Designing a minibinder for a Jiella response regulator

An isoleucine on one of the target's helices sits at the center of this site, where two helices of a 63-residue minibinder meet it. The target is a response regulator transcription factor from Jiella. All structures and binding effects here are predictions, and experiments might show otherwise.

Target sequence: MGNFAEIPSVFCICRDTAERDCYVEYGRALVWQVWTSLDCDEATDELEIRTFDVLVIAGMVQNTLGATLLERIRNKPGPNQITPAILVVDHKNISEAAALGRRDHINIEHIEFGQMLMSSFRIIITGIIAGKIKESGSADRPAL

Starting binder: MSLSEEDKEFFKFRARVAKRAAELDPELVKENVEETIEYLKEEGNEKLLKYYEEYVKENFPFL

Computed backbone of the complex, before any changes:
Amino acid sequence: MGNFAEIPSVFCICRDTAERDCYVEYGRALVWQVWTSLDCDEATDELEIRTFDVLVIAGMVQNTLGATLLERIRNKPGPNQITPAILVVDHKNISEAAALGRRDHINIEHIEFGQMLMSSFRIIITGIIAGKIKESGSADRPAL
Amino acid sequence: MSLSEEDKEFFKFRARVAKRAAELDPELVKENVEETIEYLKEEGNEKLLKYYEEYVKENFPFL
Repeated sequence: MGNFAEIPSVFCICRDTAERDCYVEYGRALVWQVWTSLDCDEATDELEIRTFDVLVIAGMVQNTLGATLLERIRNKPGPNQITPAILVVDHKNISEAAALGRRDHINIEHIEFGQMLMSSFRIIITGIIAGKIKESGSADRPAL
Repeated sequence: MSLSEEDKEFFKFRARVAKRAAELDPELVKENVEETIEYLKEEGNEKLLKYYEEYVKENFPFL
């Protein structure tokens, strides 16, 4: 039994169209259910309707910090209140990424730096879904 | 020749992904390493590429 894995469902809140197009292509290549948004309100509305296996959130979306959007999702009951998240930051946000790693209530399972490669997308999301990747929720915080 | 701070951060995240792949399946390590090498070749970053290849040889000799 269990010869087929469930198809991952991933919601990607993207910085720009280039990042969105990458995740769309990754979803097509991996045959995964990848949803994307470039808009904070659109993303929030969708996340109140459907549960996803993993969230992928850009460090900045429409001039809002991705961490702030994630806090909003966590601060009220909803289908994605505890959905594990990947935060994708660039070099200008490295100090913010370190600060986020120290905040247990956000439940960020992985922080990616720069452009997320397709193999990283596959590996990290598979690991999170399998319960083999944990970076938060303990007294020991990852160093950058 | 030393790596830039940006290159060091990229390297740290790539190393972390490779180690996590090893916890799942050695074949995933190979896929990630090959894609990272391809990325670095396309970027033209020969210093970081050499550094990363040495890291891979030392830490994942089974590839």

That isoleucine is I123. The binder's first helix runs from the target's I111–F113 strand past I123 toward K132, while its second covers target L117 through I123. Each round modifies the template, meaning the best design so far.

Round 1 makes E6H/Y39I, and predicted binding is essentially unchanged. On the first helix, position 6 trades target H91 for I94 as the pose shifts. On the second, isoleucine rests against target L117 as tyrosine did, suggesting that this contact needs no aromatic ring. The starting design remains the template.

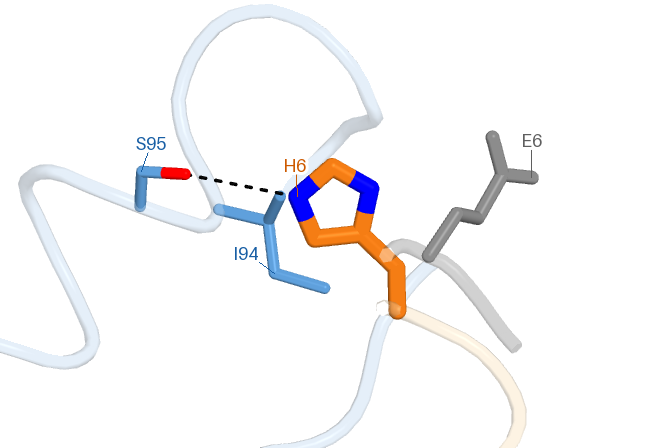
E6H near target I94 and S95, with the old binder overlaid on the new pose, the old side chain gray, the new orange and target residues blue. In every panel, a dashed line is a polar contact in that particular model; the discussion ignores those that don't recur across predictions.

With E9K/E31D, round 2 ranks about the same and is not kept. Binder K9 leaves target F113, and the shorter D31 loses the salt bridge to target R122. The binder shifts and its E6 pairs with target R102, which may offset those losses.

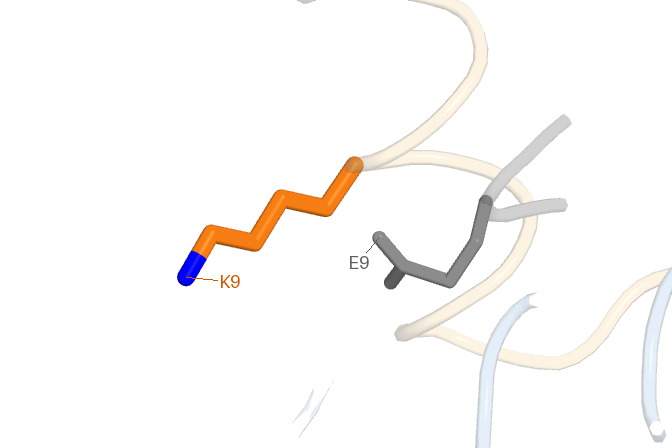
E9K, with the old binder overlaid on the new pose and no target residue close enough to draw.

Round 3, V17Y/A21L/E31L, gives a large predicted loss. In the template, V17 and A21 lie against target S120 and I123. The variant cannot be placed reliably, perhaps because larger side chains crowd this close approach between helices.

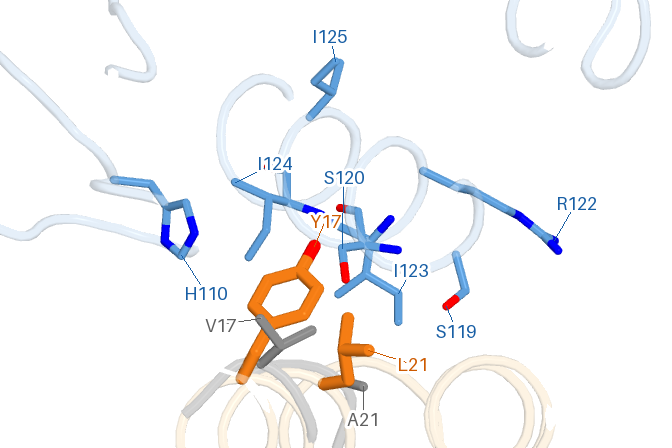
V17Y and A21L overlaid on the template's pose, near target S120, I123 and I124.

In round 4, E6K/A21G/E43I improves predicted binding and becomes the template. Position 6 moves from target H91 to F113, G21 only grazes target I123, and position 43 on the second helix has no lasting contact before or after. Binder F13 also gains target I94. Removing two carboxylates may suit a site containing acidic residues, but no single substitution can be credited.

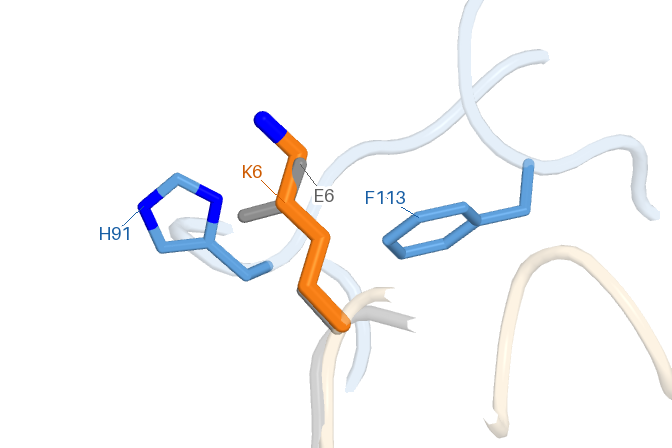
E6K with target H91 and F113.

L28Y/E35Q ranks far worse in round 5, leaving the binder's placement uncertain. The template's L28 nestles against target R122 and I123, while its E35 hydrogen-bonds to the backbone of target M118 and S119 and to the S119 hydroxyl. A carboxylate suits the exposed amides at the start of a helix, so neutral glutamine may be a poor replacement, though tyrosine's bulk could also matter.

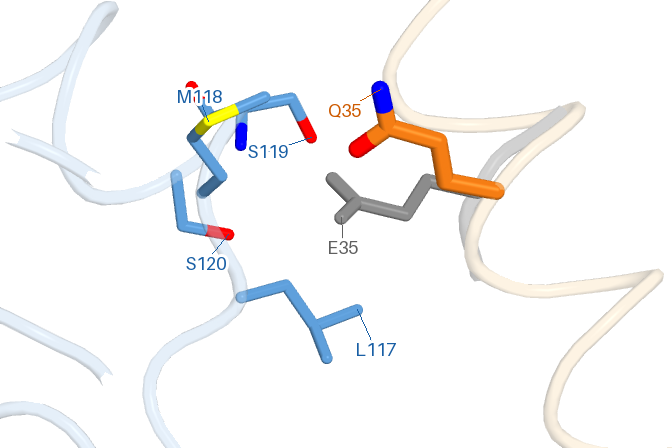
E35Q overlaid on the template's pose, near target L117 through S120.

Round 6 tries L24F/E31Y, and predicted binding is reduced. F24 keeps leucine's contacts with target I123, G127 and K132 and adds I133. Y31 exchanges the salt bridge to target R122 for contact with S119, and binder E35 loses its bond to the M118 backbone. The added packing apparently does not repay the polar losses.

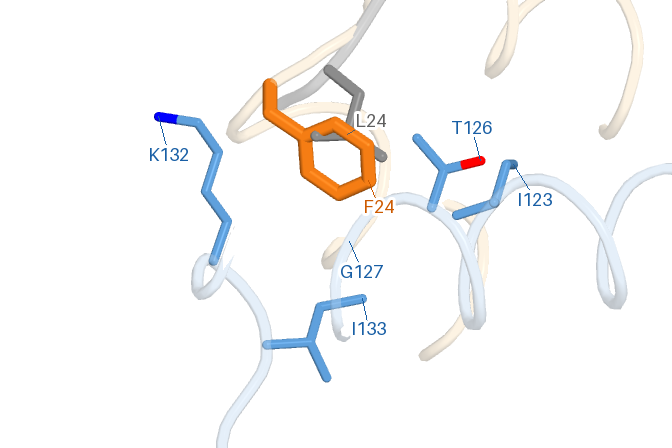
L24F among target I123, G127, K132 and I133.

For V17Q/L28W in round 7, the predicted loss is large. The template's V17 sits against target S120, I123 and I124, a largely nonpolar setting for a glutamine amide, and tryptophan may be too big for leucine's place beside target R122. With no dependable pose, both explanations are inferences.

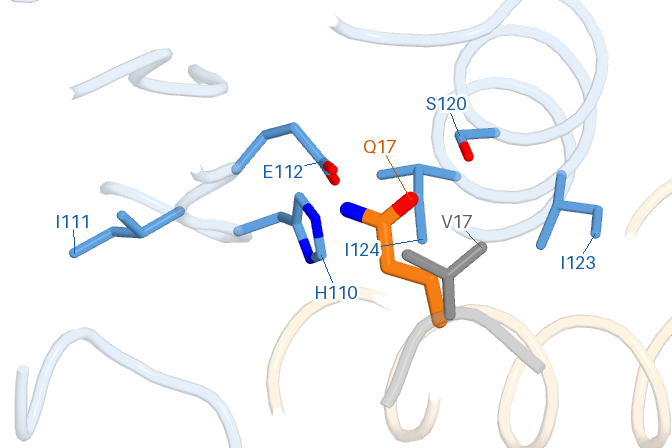
V17Q overlaid on the template's pose, near target S120, I123 and I124.

Round 8 introduces R16I/E35R and ranks far worse, with no trustworthy arrangement of the complex. The template's R16 only brushes target H110, I111 and D140. Suspicion therefore falls more on position 35, where a positive charge would face backbone amides that favor an acceptor.

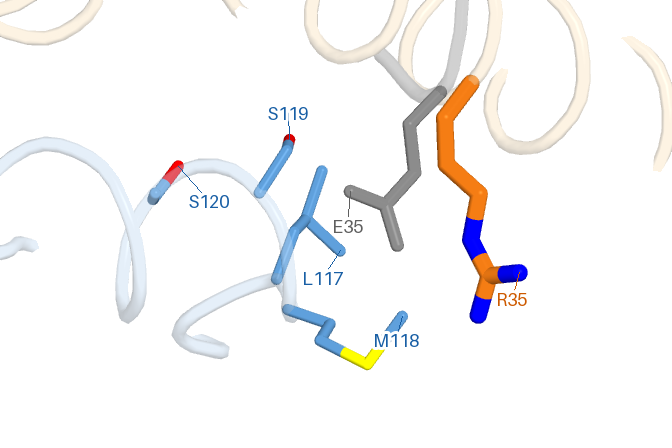
E35R overlaid on the template's pose, near target M118 and S119.

F10S alone, in round 9, sharply reduces predicted binding. This first-helix phenylalanine makes only glancing contact with target F113, so the contacts do not explain why the variant lacks a reliable pose. The ring may support the binder's own fold or shield the interface edge.

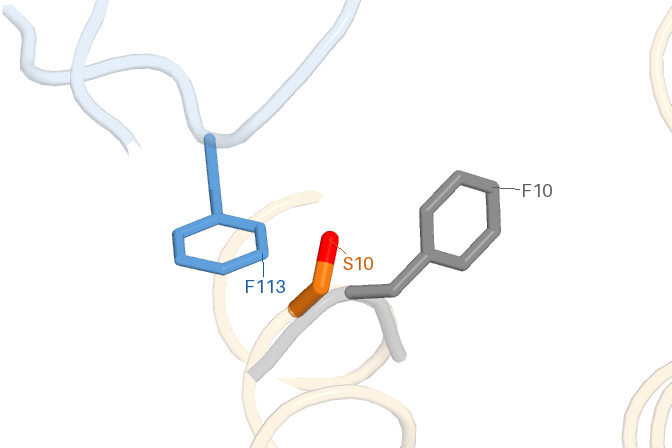
F10S overlaid on the template's pose, beside target F113.

Round 10 combines L24H/L28A/E31D for a large predicted loss. In a shifted pose, H24 gives up leucine's hold on target I123, G127 and K132, A28 still touches target R122 and I123, and D31 loses its salt bridge, although binder D25 picks up R122. Since E31D was tolerated in round 2, removing the two leucines is the likelier cause.

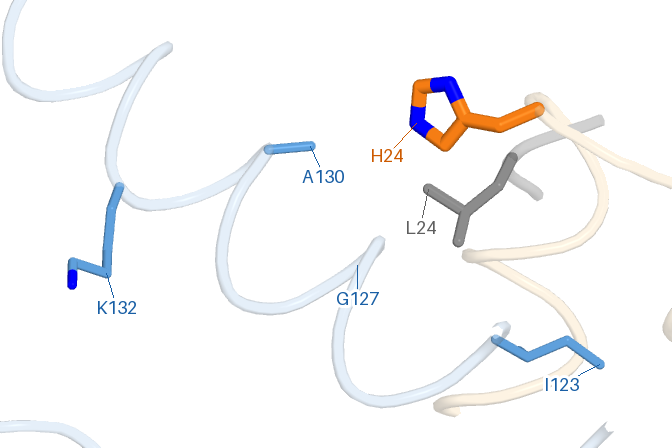
L24H with target I123, G127, A130 and K132.

In round 11, E35W ranks far worse. Tryptophan cannot accept the hydrogen bonds that glutamate takes from target M118 and S119, and no convincing pose emerges. This substitution isolates position 35 and, alongside the glutamine and arginine variants, suggests that the site needs the carboxylate.

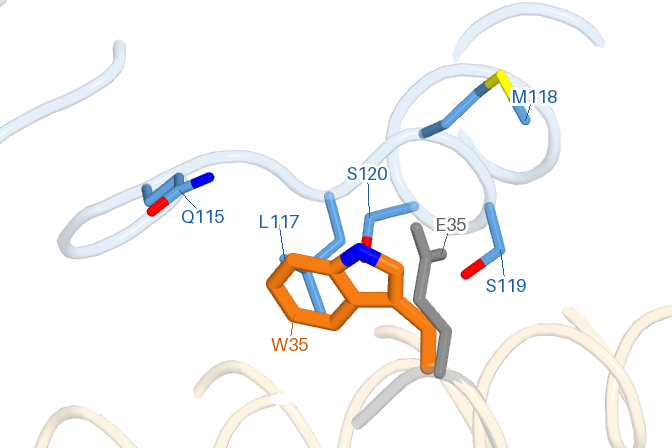
E35W overlaid on the template's pose, near target L117, M118 and S119.

Predicted binding is reduced by G21S/L24M in round 12. S21 touches target I123 and hydrogen-bonds to its backbone, while M24 moves from leucine's partners to target T126 and A130. The binder shifts and its F13 loses target I94 and F113, so the new bond may come at the cost of packing elsewhere.

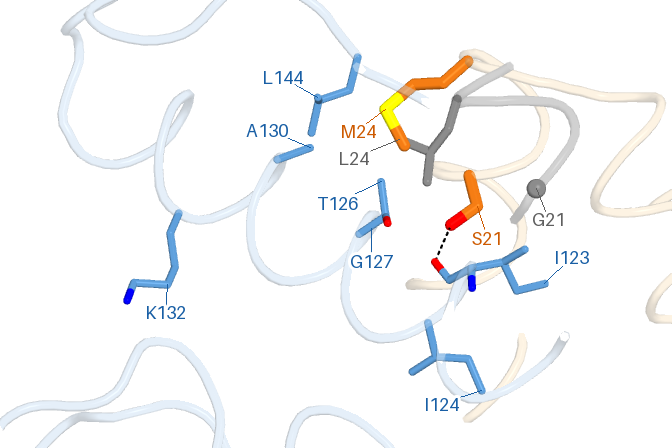
L24M and G21S with target I123, T126 and A130.

Round 13, V17I/R20F/G21F, brings a large predicted loss and an unresolved placement. Phenylalanine cannot reproduce binder R20's hydrogen bond to target H110 or its salt bridge to D140. Added bulk at 17 and especially 21 may also hold the first helix away from target I123.

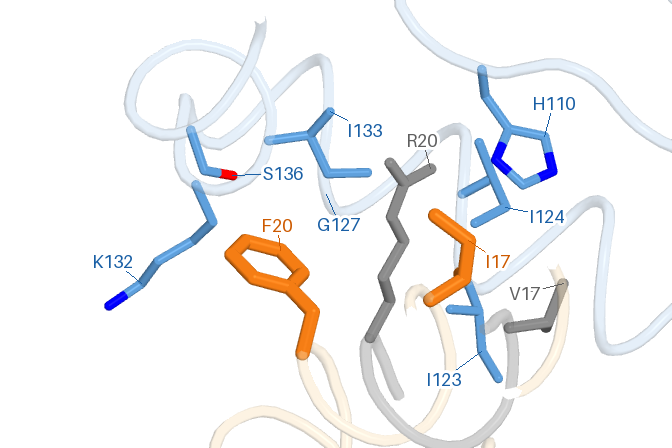
R20F and V17I overlaid on the template's pose, near target H110, I123, I124 and I133.

F13Q/R14M ranks far worse in round 14. The template's F13 lies across target I94 and the I111–F113 strand, while its R14 pairs with target E112 and bonds to the Q115 backbone. The variant docks differently, with Q13 bonding to the backbone of target I108 and M14 against H110. Losing a hydrophobic contact and a charge pair together probably releases the helix from its register.

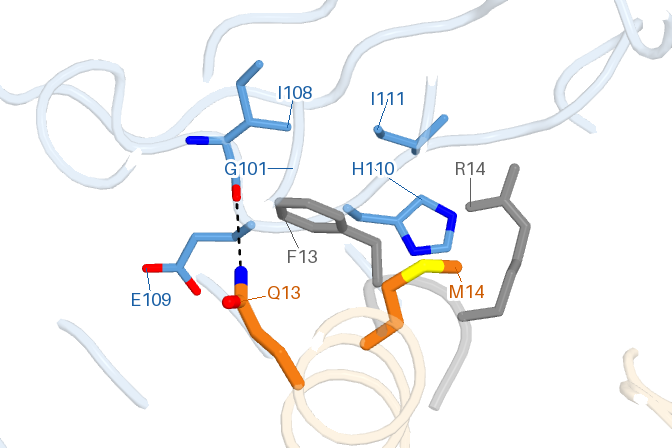
F13Q and R14M near target I108 and H110, with the old binder overlaid on the new pose.

Round 15 makes E9S, a predicted gain that joins the round 4 substitutions in the template. Serine touches target F113 just as glutamate did, so the contacts offer no explanation. Shedding negative charge near the target's E112 strand might help, although lysine here, paired with E31D, brought no gain.

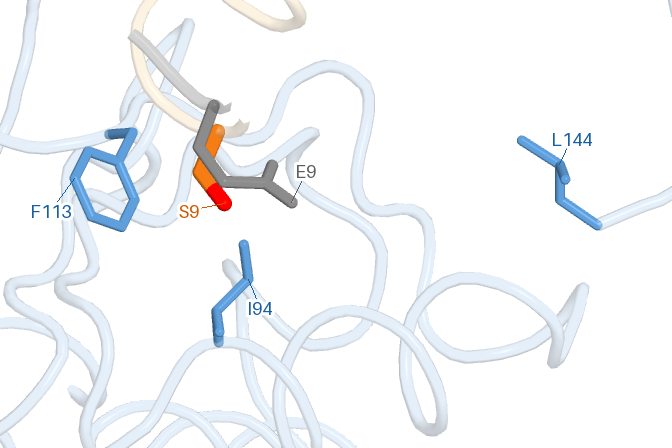
E9S with target I94, F113 and L144.

With G21L/L28F/Y39Q in round 16, predicted binding is greatly reduced, and the pose is uncertain. Positions 21 and 28 both face target I123, where larger side chains again seem hard to accommodate. Glutamine at 39 would also offer target L117 less nonpolar surface than tyrosine.

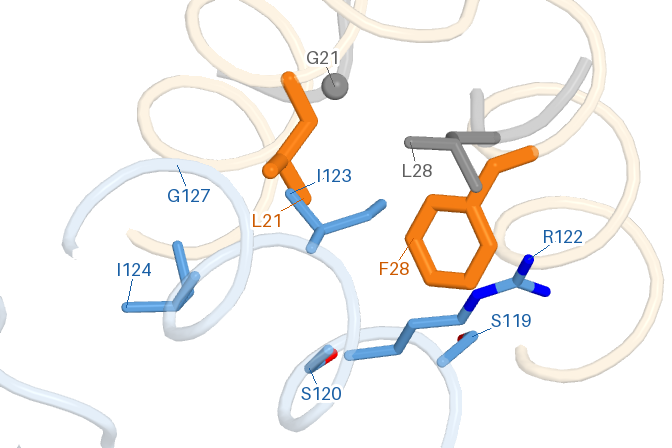
L28F and G21L overlaid on the template's pose, near target R122, I123 and G127.

Round 17 tries F13I/R20I, which ranks far better and becomes the template. I13 keeps target F113 and exchanges I94 and I111 for E112 and L144. R20, which by now only rests against target I124, gives way to an isoleucine against I123 and I133. Binder R16 gains a bond to the backbone of target E109, while binder R14 loses its backbone bonds and S9 leaves F113. Compact hydrophobic side chains appear to fit this face well, though their separate contributions are unknown.

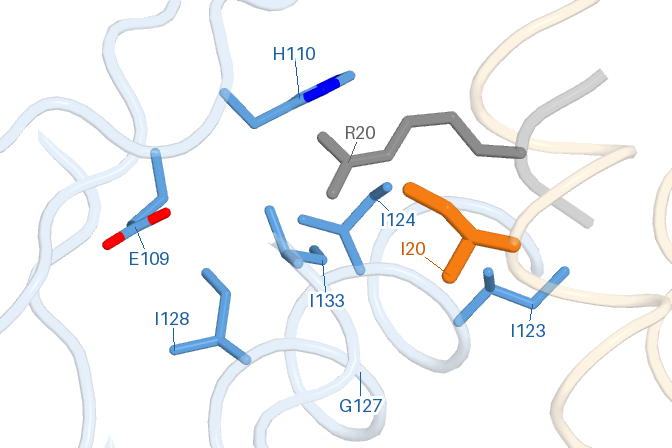
R20I among target I123, I124 and I133.

The best design carries E6K/E9S/F13I/R20I/A21G/E43I. It ranks far better than the start, and its interface is predicted with confidence.

Final binder: MSLSEKDKSFFKIRARVAKIGAELDPELVKENVEETIEYLKEIGNEKLLKYYEEYVKENFPFL

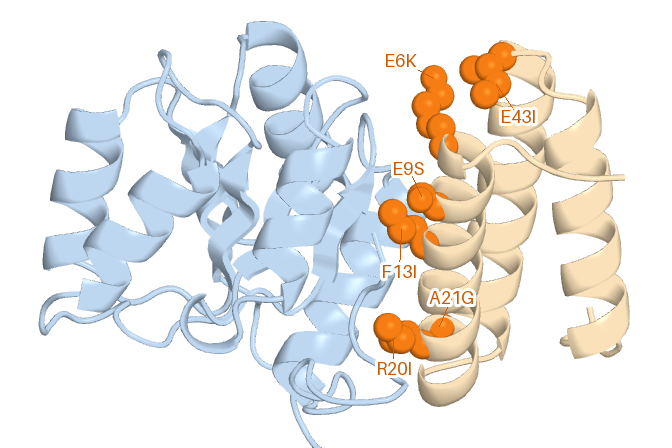
The final complex, with the target pale blue, the binder pale orange and side chains that differ from the start as orange spheres.

The predictions favor an aliphatic surface around target I123, made of binder V17, I20, L24 and L28, with a very small residue at 21. Along the target's strand they favor F10 and I13 against F113 and a positive R14 opposite E112, with K6 and a small, neutral S9 nearby. At the start of the target's helix they favor binder E35 accepting hydrogen bonds from M118 and S119, beside the never-varied N32, which bonds to S119 and S120. Binder E31's salt bridge to R122 appears more negotiable, as does the choice of hydrophobic residue at 39 against target L117.

The clearest things to avoid are losing the binder's E35 carboxylate or its F10 ring. On the less direct evidence of combined substitutions, the predictions also disfavor bulk at 21, aromatic residues at 28, polar residues at 13 or 17, and replacing the leucine at 24.